The target is a bacterial DUF1858 domain-containing protein.

Target sequence: MEITKDISIEELVEQVPEAVSFLREKGIVCIICGEPVWGTLYEIASQKGFSDLEIEELVEGIARLKDKG

Starting nanobody, numbered sequentially like the target: EVQLLESGGGLVQPGGSLRLSCAASGFTFSPYIMSWVRQAPGKGPEWVSGITSSGRKTYYADSVKGRFTISRDNSKNTLYLQMNSLRAEDTAVYYCAKLAIFHSPDGYEYRGQGTLVTVSS

The predicted pose of the binder on its target:
């Protein structure tokens, strides 16, 4: 159940609901019209121009959210 | 107030090595991406290397890949850059920088004087 950059948005929202607002504050939309966006975290963030370094830090931030329970 | 204090620069011959340090204070160091950025005389800033908040992932500009190693020690609030196989084109003032705003051309925050590295025979 490790969060990686290759997690699908559907699975991410299910495992870590708090990630939705976390990512939205960074400019990444996870849900449109009530449905998770297609693709992985890496795919949608890199398409928006986030660097690999930033994407890995997003993963680390989401892991901290998950650990809080 | 946020402070970043770079040190470790100096005059070195081509092929030589230096280790730069950046001591951070006035903020919680551990949750931030940190990077090294250098500025050669008469040129704009060039991103050199970056590291995730935990230190788990590191990234390098192509011009330094294989020669430089970034690291951090969050218990000491310190960022490092080990520079090996130095070349004349590495001559620059080196700054450590805190990433404040993701996906922004002005997202890095600089608070120190930098440390001068001169590579010359």
């Amino acid at each position: 159940m490790e969060i990686t950059k290759d997690i699908s948005i559907e699975e991410l929202v299910e495992q870590v609901p708090e990630a939705v607002s976390f990512l939205r504050e960074k400019g990444i939309v996870c849900i449109i019209c009530g449905e998770p966006v297609w693709g992985t975290l890496y795919e949608i963030a890199s398409q928006k121009g986030f660097s690999d370094l930033e994407i890995e830090e997003l993963v680390e931030g989401i892991a901290r959210l998950k650990d809080k329970g | 107030e946020v402070q970043l204090l770079e040190s470790g620069g100096g005059l070195v011959q081509p092929g030589g090595s230096l280790r730069l340090s950046c001591a951070a204070s006035g903020f919680t160091f551990s949750p931030y991406i940190m990077s090294w950025v250098r500025q050669a005389p008469g040129k704009g800033p060039e991103w050199v290397s970056g590291i995730t908040s935990s230190g788990r992932k590191t990234y390098y500009a192509d011009s330094v890949k294989g020669r430089f190693t970034i690291s951090r020690d969050n218990s000491k609030n310190t960022l490092y850059l080990q520079m090996n196989s130095l070349r004349a084109e590495d001559t620059a003032v080196y700054y450590c920088a805190k990433l404040a705003i993701f996906h922004s051309p002005d997202g890095y925050e600089y608070r120190g004087q930098g440390t001068l590295v001169t590579v010359s025979s």

Every structure here is predicted, and each verdict on binding is computed from those structures rather than measured.

Does S54K, in the binder's CDR2, cost us anything in predicted binding? Yes, a great deal is lost against the starting design, which remains the reference. Binder S54 hydrogen-bonds to target E60 through both backbone and side chain, whereas the lysine variant finds no reliable pose. A positive charge might seem a good match for glutamate, but the site probably needs a short hydroxyl at close range.

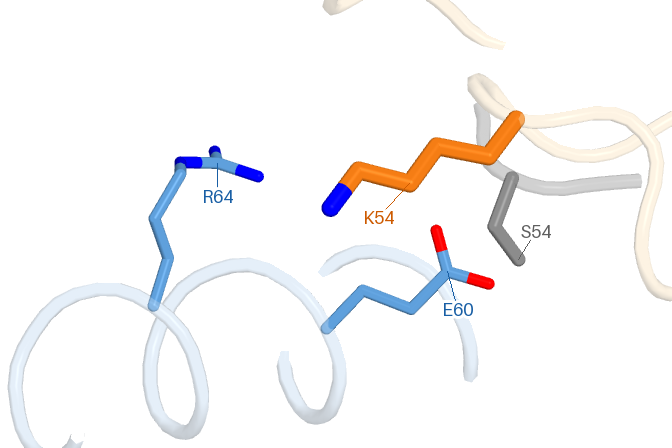
Close-up of S54K, with the old side chain gray, the new one orange, and target E60 and R64 blue. Throughout, dashed lines are the polar contacts of just the one model drawn; the text goes by what most predictions agree on, which may be fewer bonds.

Pick the right word for the F102R variant's predicted binding: stronger or weaker? Weaker, by a wide margin. In CDR3, F102 rests against target F50, E54, E57 and L58, and with arginine the binder cannot be placed with confidence. Despite the two glutamates, this patch seems to call for a nonpolar ring that can settle against the target's phenylalanine and leucine.

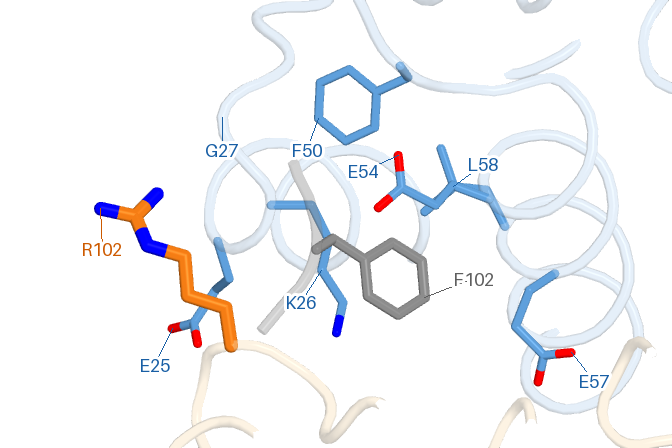
F102R laid onto the reference pose, among target residues including K26, F50, E54, E57 and L58.

I'm curious: does H103N leave the target bound more firmly in the model than the reference does? Yes, more firmly, and this variant becomes the reference. Like histidine, asparagine at this CDR3 position hydrogen-bonds to the backbone of target K48, lies against G49 and F50, and bonds through its own backbone to E54. It gives up the packing against K48, so its contacts alone do not explain the gain. Perhaps the smaller amide fits more easily beside the target's loop.

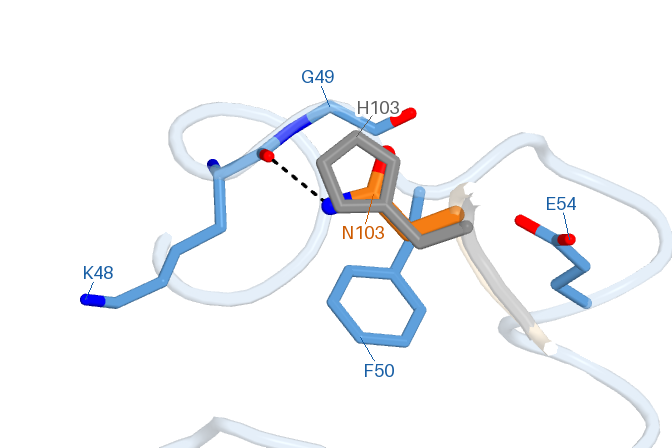
H103N beside target K48, G49, F50 and E54.

Is predicted binding enhanced by the S54G variant? No, it is greatly diminished. Glycine removes the hydroxyl that bonds to target E60, and although the backbone bond could in principle survive, no dependable complex emerges. With both lysine and glycine faring badly, the missing hydroxyl is a likelier common cause than size.

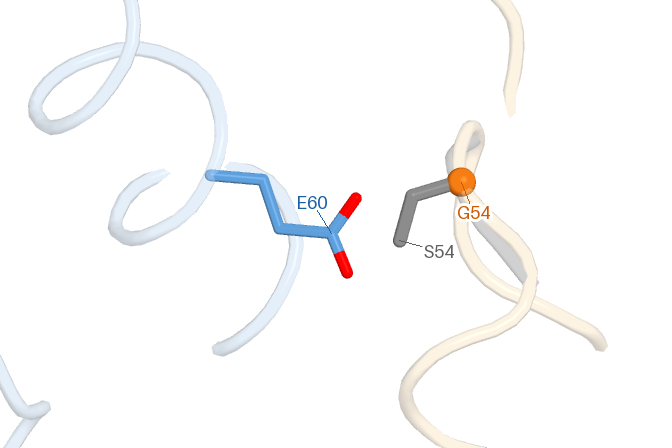
S54G laid onto the reference pose, with target E60.

True or false: the T52N variant is expected to outperform the reference in binding the target? False, it is expected to fall far short. Binder T52, in CDR2, packs against target E56 and E60 and hydrogen-bonds to E60, while the variant has no convincing pose. Asparagine can also donate a hydrogen bond, but its donor sits farther from the backbone and may miss the glutamate.

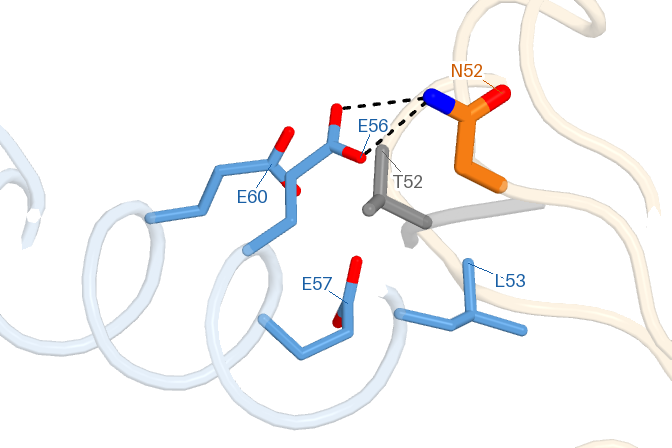
T52N with target L53, E56, E57 and E60.

If the T52H variant were made, would it lose grip on the target? Yes, its predicted grip loosens sharply. Threonine's contacts with target E56 and E60 give way to an uncertain placement of the whole binder. An imidazole ring is plausibly too bulky for a position so close to the target helix.

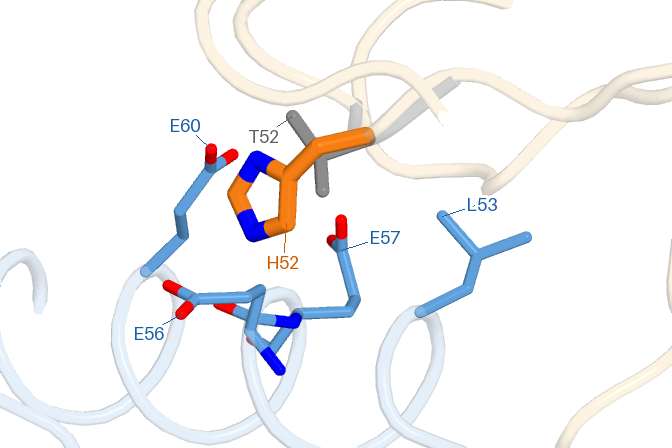
T52H laid onto the reference pose, near target L53, E56, E57 and E60.

Does T52S cost anything in modelled binding? Yes, the loss is large. Serine keeps a hydroxyl like the one that bonds to target E60, yet no trustworthy pose results. The difference is threonine's methyl group, which may supply packing against target E56 and E60 while holding the hydroxyl in the direction the bond needs.

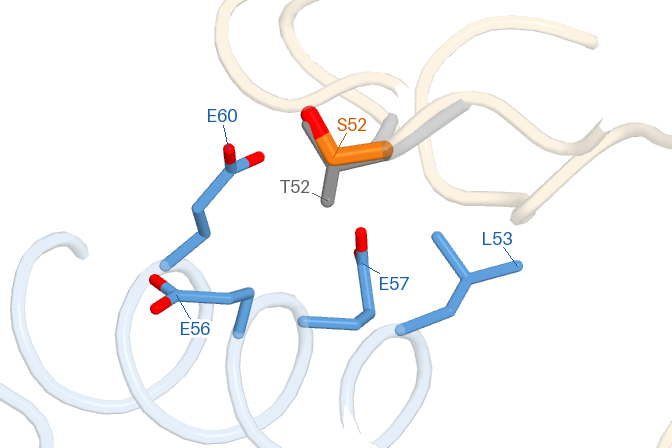
T52S laid onto the reference pose, with target L53, E56, E57 and E60.

Stronger or weaker: which describes the F102I variant's predicted binding? Much weaker. In the current reference, binder F102 touches target K26 as well as F50, E54, E57 and L58, but the isoleucine variant cannot be docked reliably. Being hydrophobic is apparently not enough. Together with the arginine result, this suggests that the reach and flat face of the ring matter.

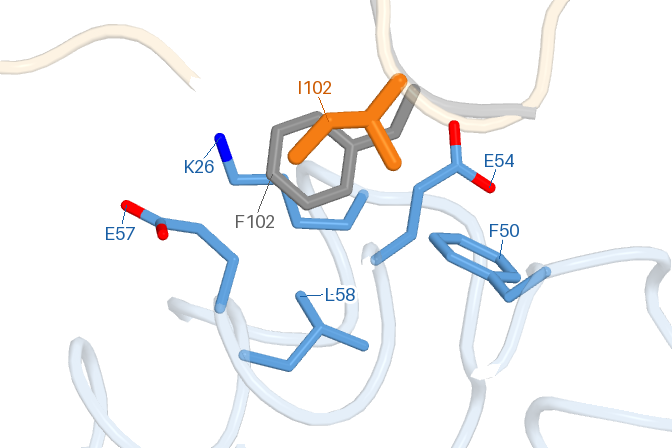
F102I among target K26, F50, E54, E57 and L58.

Would you expect Y59K to leave the target bound more firmly than the reference does? No, the prediction is far less firmly. Binder Y59, in CDR2, lies against target D52, L53 and E56, and with lysine the model settles on no clear arrangement. Lysine could complement the acidic residues, but it probably cannot replace the broad surface that tyrosine offers the leucine.

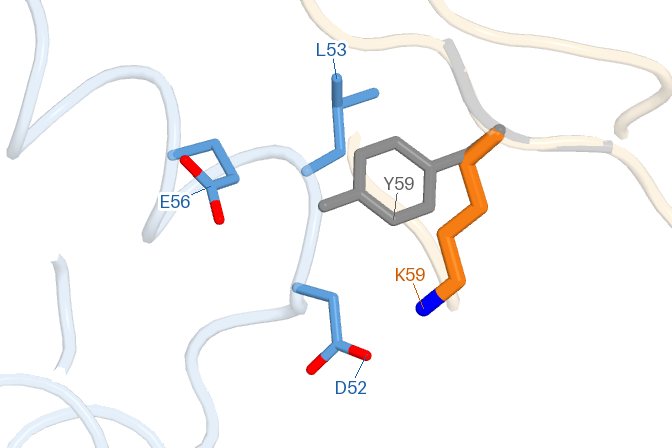
Y59K laid onto the reference pose, beside target D52, L53 and E56.

Does the I33F variant enhance computed binding? No, it diminishes it severely. Binder I33, in CDR1, sits against target L53, E54 and E57, and the change leaves no credible complex. There is likely too little room against this helix for an aromatic ring.

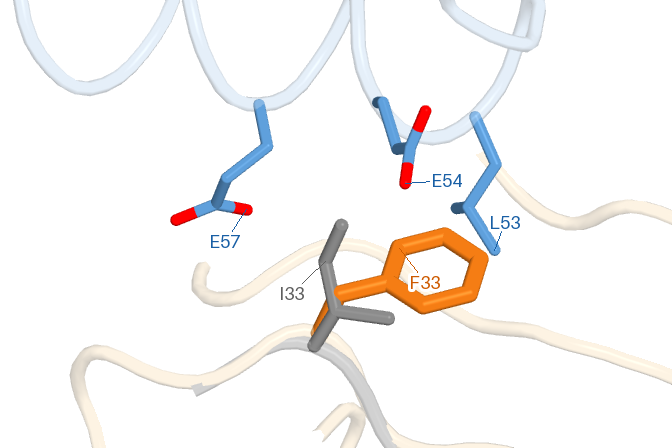
I33F laid onto the reference pose, facing target L53, E54 and E57.

True or false: the Y108K variant would beat the reference in predicted binding? False, it would trail far behind. Binder Y108, in CDR3, only grazes target L53, yet the lysine variant has no reliable pose. So slight a contact does not account for the loss. The tyrosine may help support the shape of CDR3, though that is conjecture.

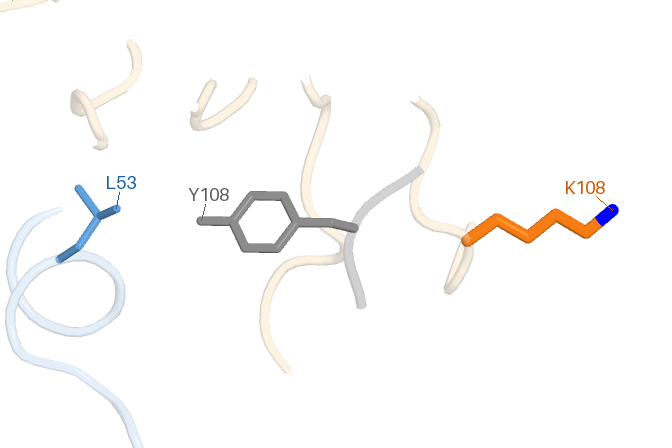
Y108K laid onto the reference pose, with target L53.

If the I33A variant were made, would its grip on the target slip? No, its predicted grip tightens, and I33A joins H103N in the reference. Where isoleucine touches target L53, E54 and E57, alanine touches only E57, and binder L99 also loses its contact with target E54. Less contact is therefore not always worse. Given the result with phenylalanine, a reasonable inference is that a small side chain here lets the surrounding loops sit more comfortably on the helix.

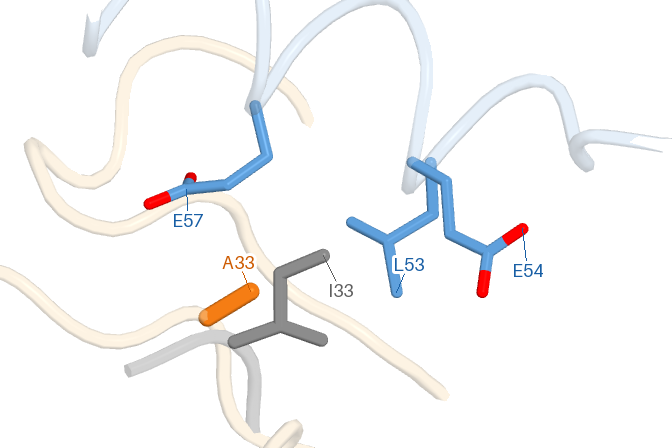
I33A facing target L53, E54 and E57.

Does N103L cost us any predicted binding? Yes, the cost is heavy. Binder N103 bonds to the backbone of target K48, packs against G49 and F50, and makes a backbone hydrogen bond to E54. Leucine keeps no lasting contact with the target. It is close to asparagine in size, but lacks the side-chain hydrogen-bond donor that asparagine and histidine share, which probably anchors this part of CDR3.

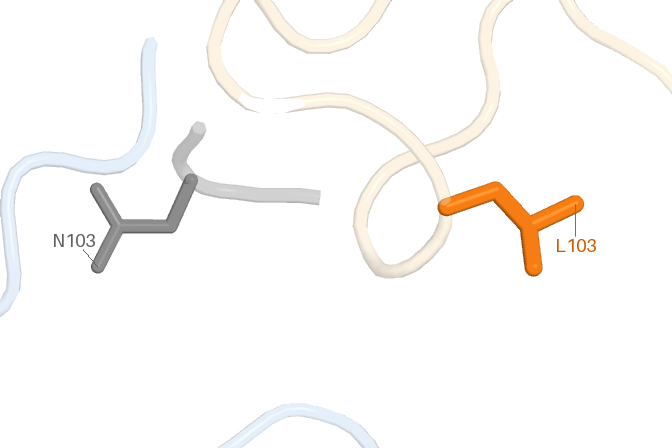
N103L, with the reference binder laid onto the variant's pose and no target residues drawn.

With alanine now at binder position 33, which word fits the T52S variant's modelled binding: stronger or weaker? Far weaker, as before. T52 still packs against target E56 and E60 and bonds to E60 in the reference, and serine again leaves the pose in doubt. The apparent need for threonine's methyl group persists after the change in CDR1.

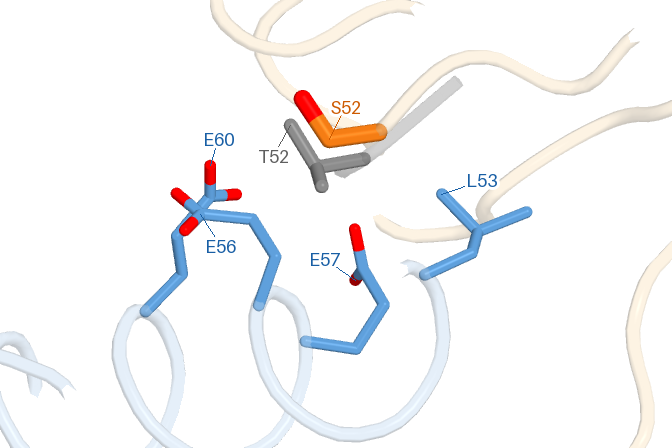
T52S with target L53, E56, E57 and E60.

What is your view: does P31T leave the target more firmly bound than the reference does? Yes, more firmly by prediction, and the change is carried into the reference. Proline at this CDR1 position only brushes target E57 and R64. Threonine packs against R64, and binder A33 gains a contact with target L53. The benefit may come from the new packing, from freeing the backbone of proline's constraint, or from both.

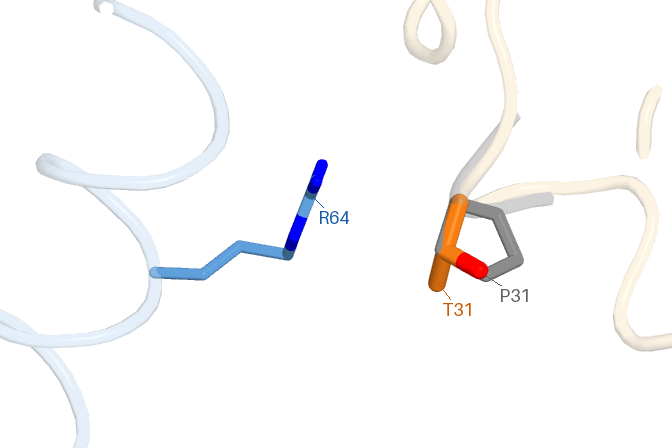
P31T beside target R64.

Is modelled binding enhanced by the N103D variant? No, it is much diminished. Aspartate holds none of asparagine's contacts with target K48, G49, F50 and E54, and the interface shifts elsewhere. Binder T52 loses its packing against target E56, binder S53 its backbone bond to target E60, and binder F102 its contact with target E54. Binder L99 and I101 meet E54 instead, while binder K57 comes near the like charge of target K5. Aspartate has asparagine's shape, but its side chain cannot donate a hydrogen bond to a backbone carbonyl, and its charge may be repelled by target E54.

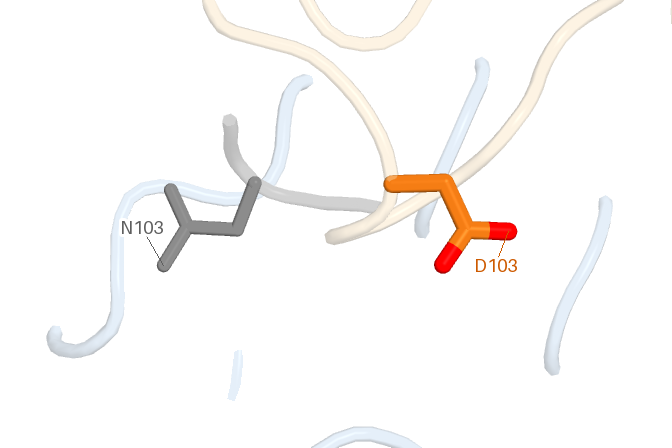
N103D, with the reference binder laid onto the variant's pose and no target residues drawn.

The best design of the series combines P31T, I33A and H103N, and is predicted to bind far better than the start, with a confidently modelled interface.

Its sequence: EVQLLESGGGLVQPGGSLRLSCAASGFTFSTYAMSWVRQAPGKGPEWVSGITSSGRKTYYADSVKGRFTISRDNSKNTLYLQMNSLRAEDTAVYYCAKLAIFNSPDGYEYRGQGTLVTVSS

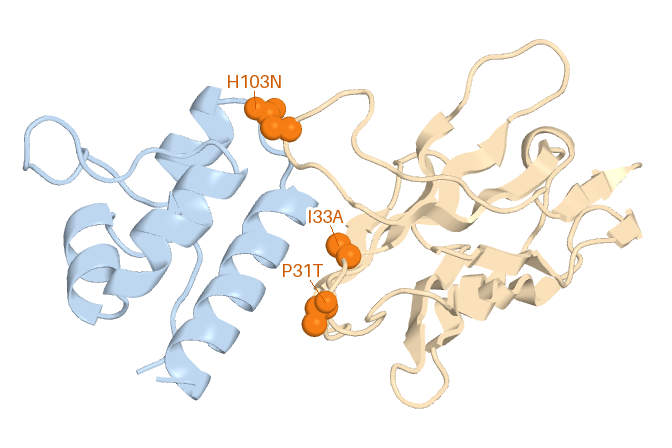
The whole final complex, with the target pale blue, the binder pale orange, and the side chains that differ from the start as orange spheres.

The predictions favor a binder that meets the target's acidic helix with short, well-placed hydroxyl groups in CDR2. Binder T52, S53 and S54 all hydrogen-bond to target E60, and S53 also bonds to target E57 and R64. Threonine is preferred at position 52, even over serine, and serine at 54. In the best design, binder R56 adds salt bridges to target E56 and E60, and binder K57 packs against E56, although no variant tests positions 53, 56 or 57.

Around these bonds, the models favor aromatic residues on the binder: F102 against target F50 and L58, Y59 against target D52 and L53, and Y108, despite its faint contact. Binder position 103 does best with a compact, neutral donor for the backbone of target K48. In CDR1, a small alanine suits position 33, and threonine at 31 reaches target R64.

The changes to avoid, by these predictions, are added bulk at binder positions 33 and 52, loss of the hydroxyl at 54, loss of the ring at 102, and a side chain at 103 that cannot donate a hydrogen bond. Although the target surface is acidic, lysine at 54, 59 or 108 and arginine at 102 all fare badly, which suggests that added positive charge is no substitute for close fit.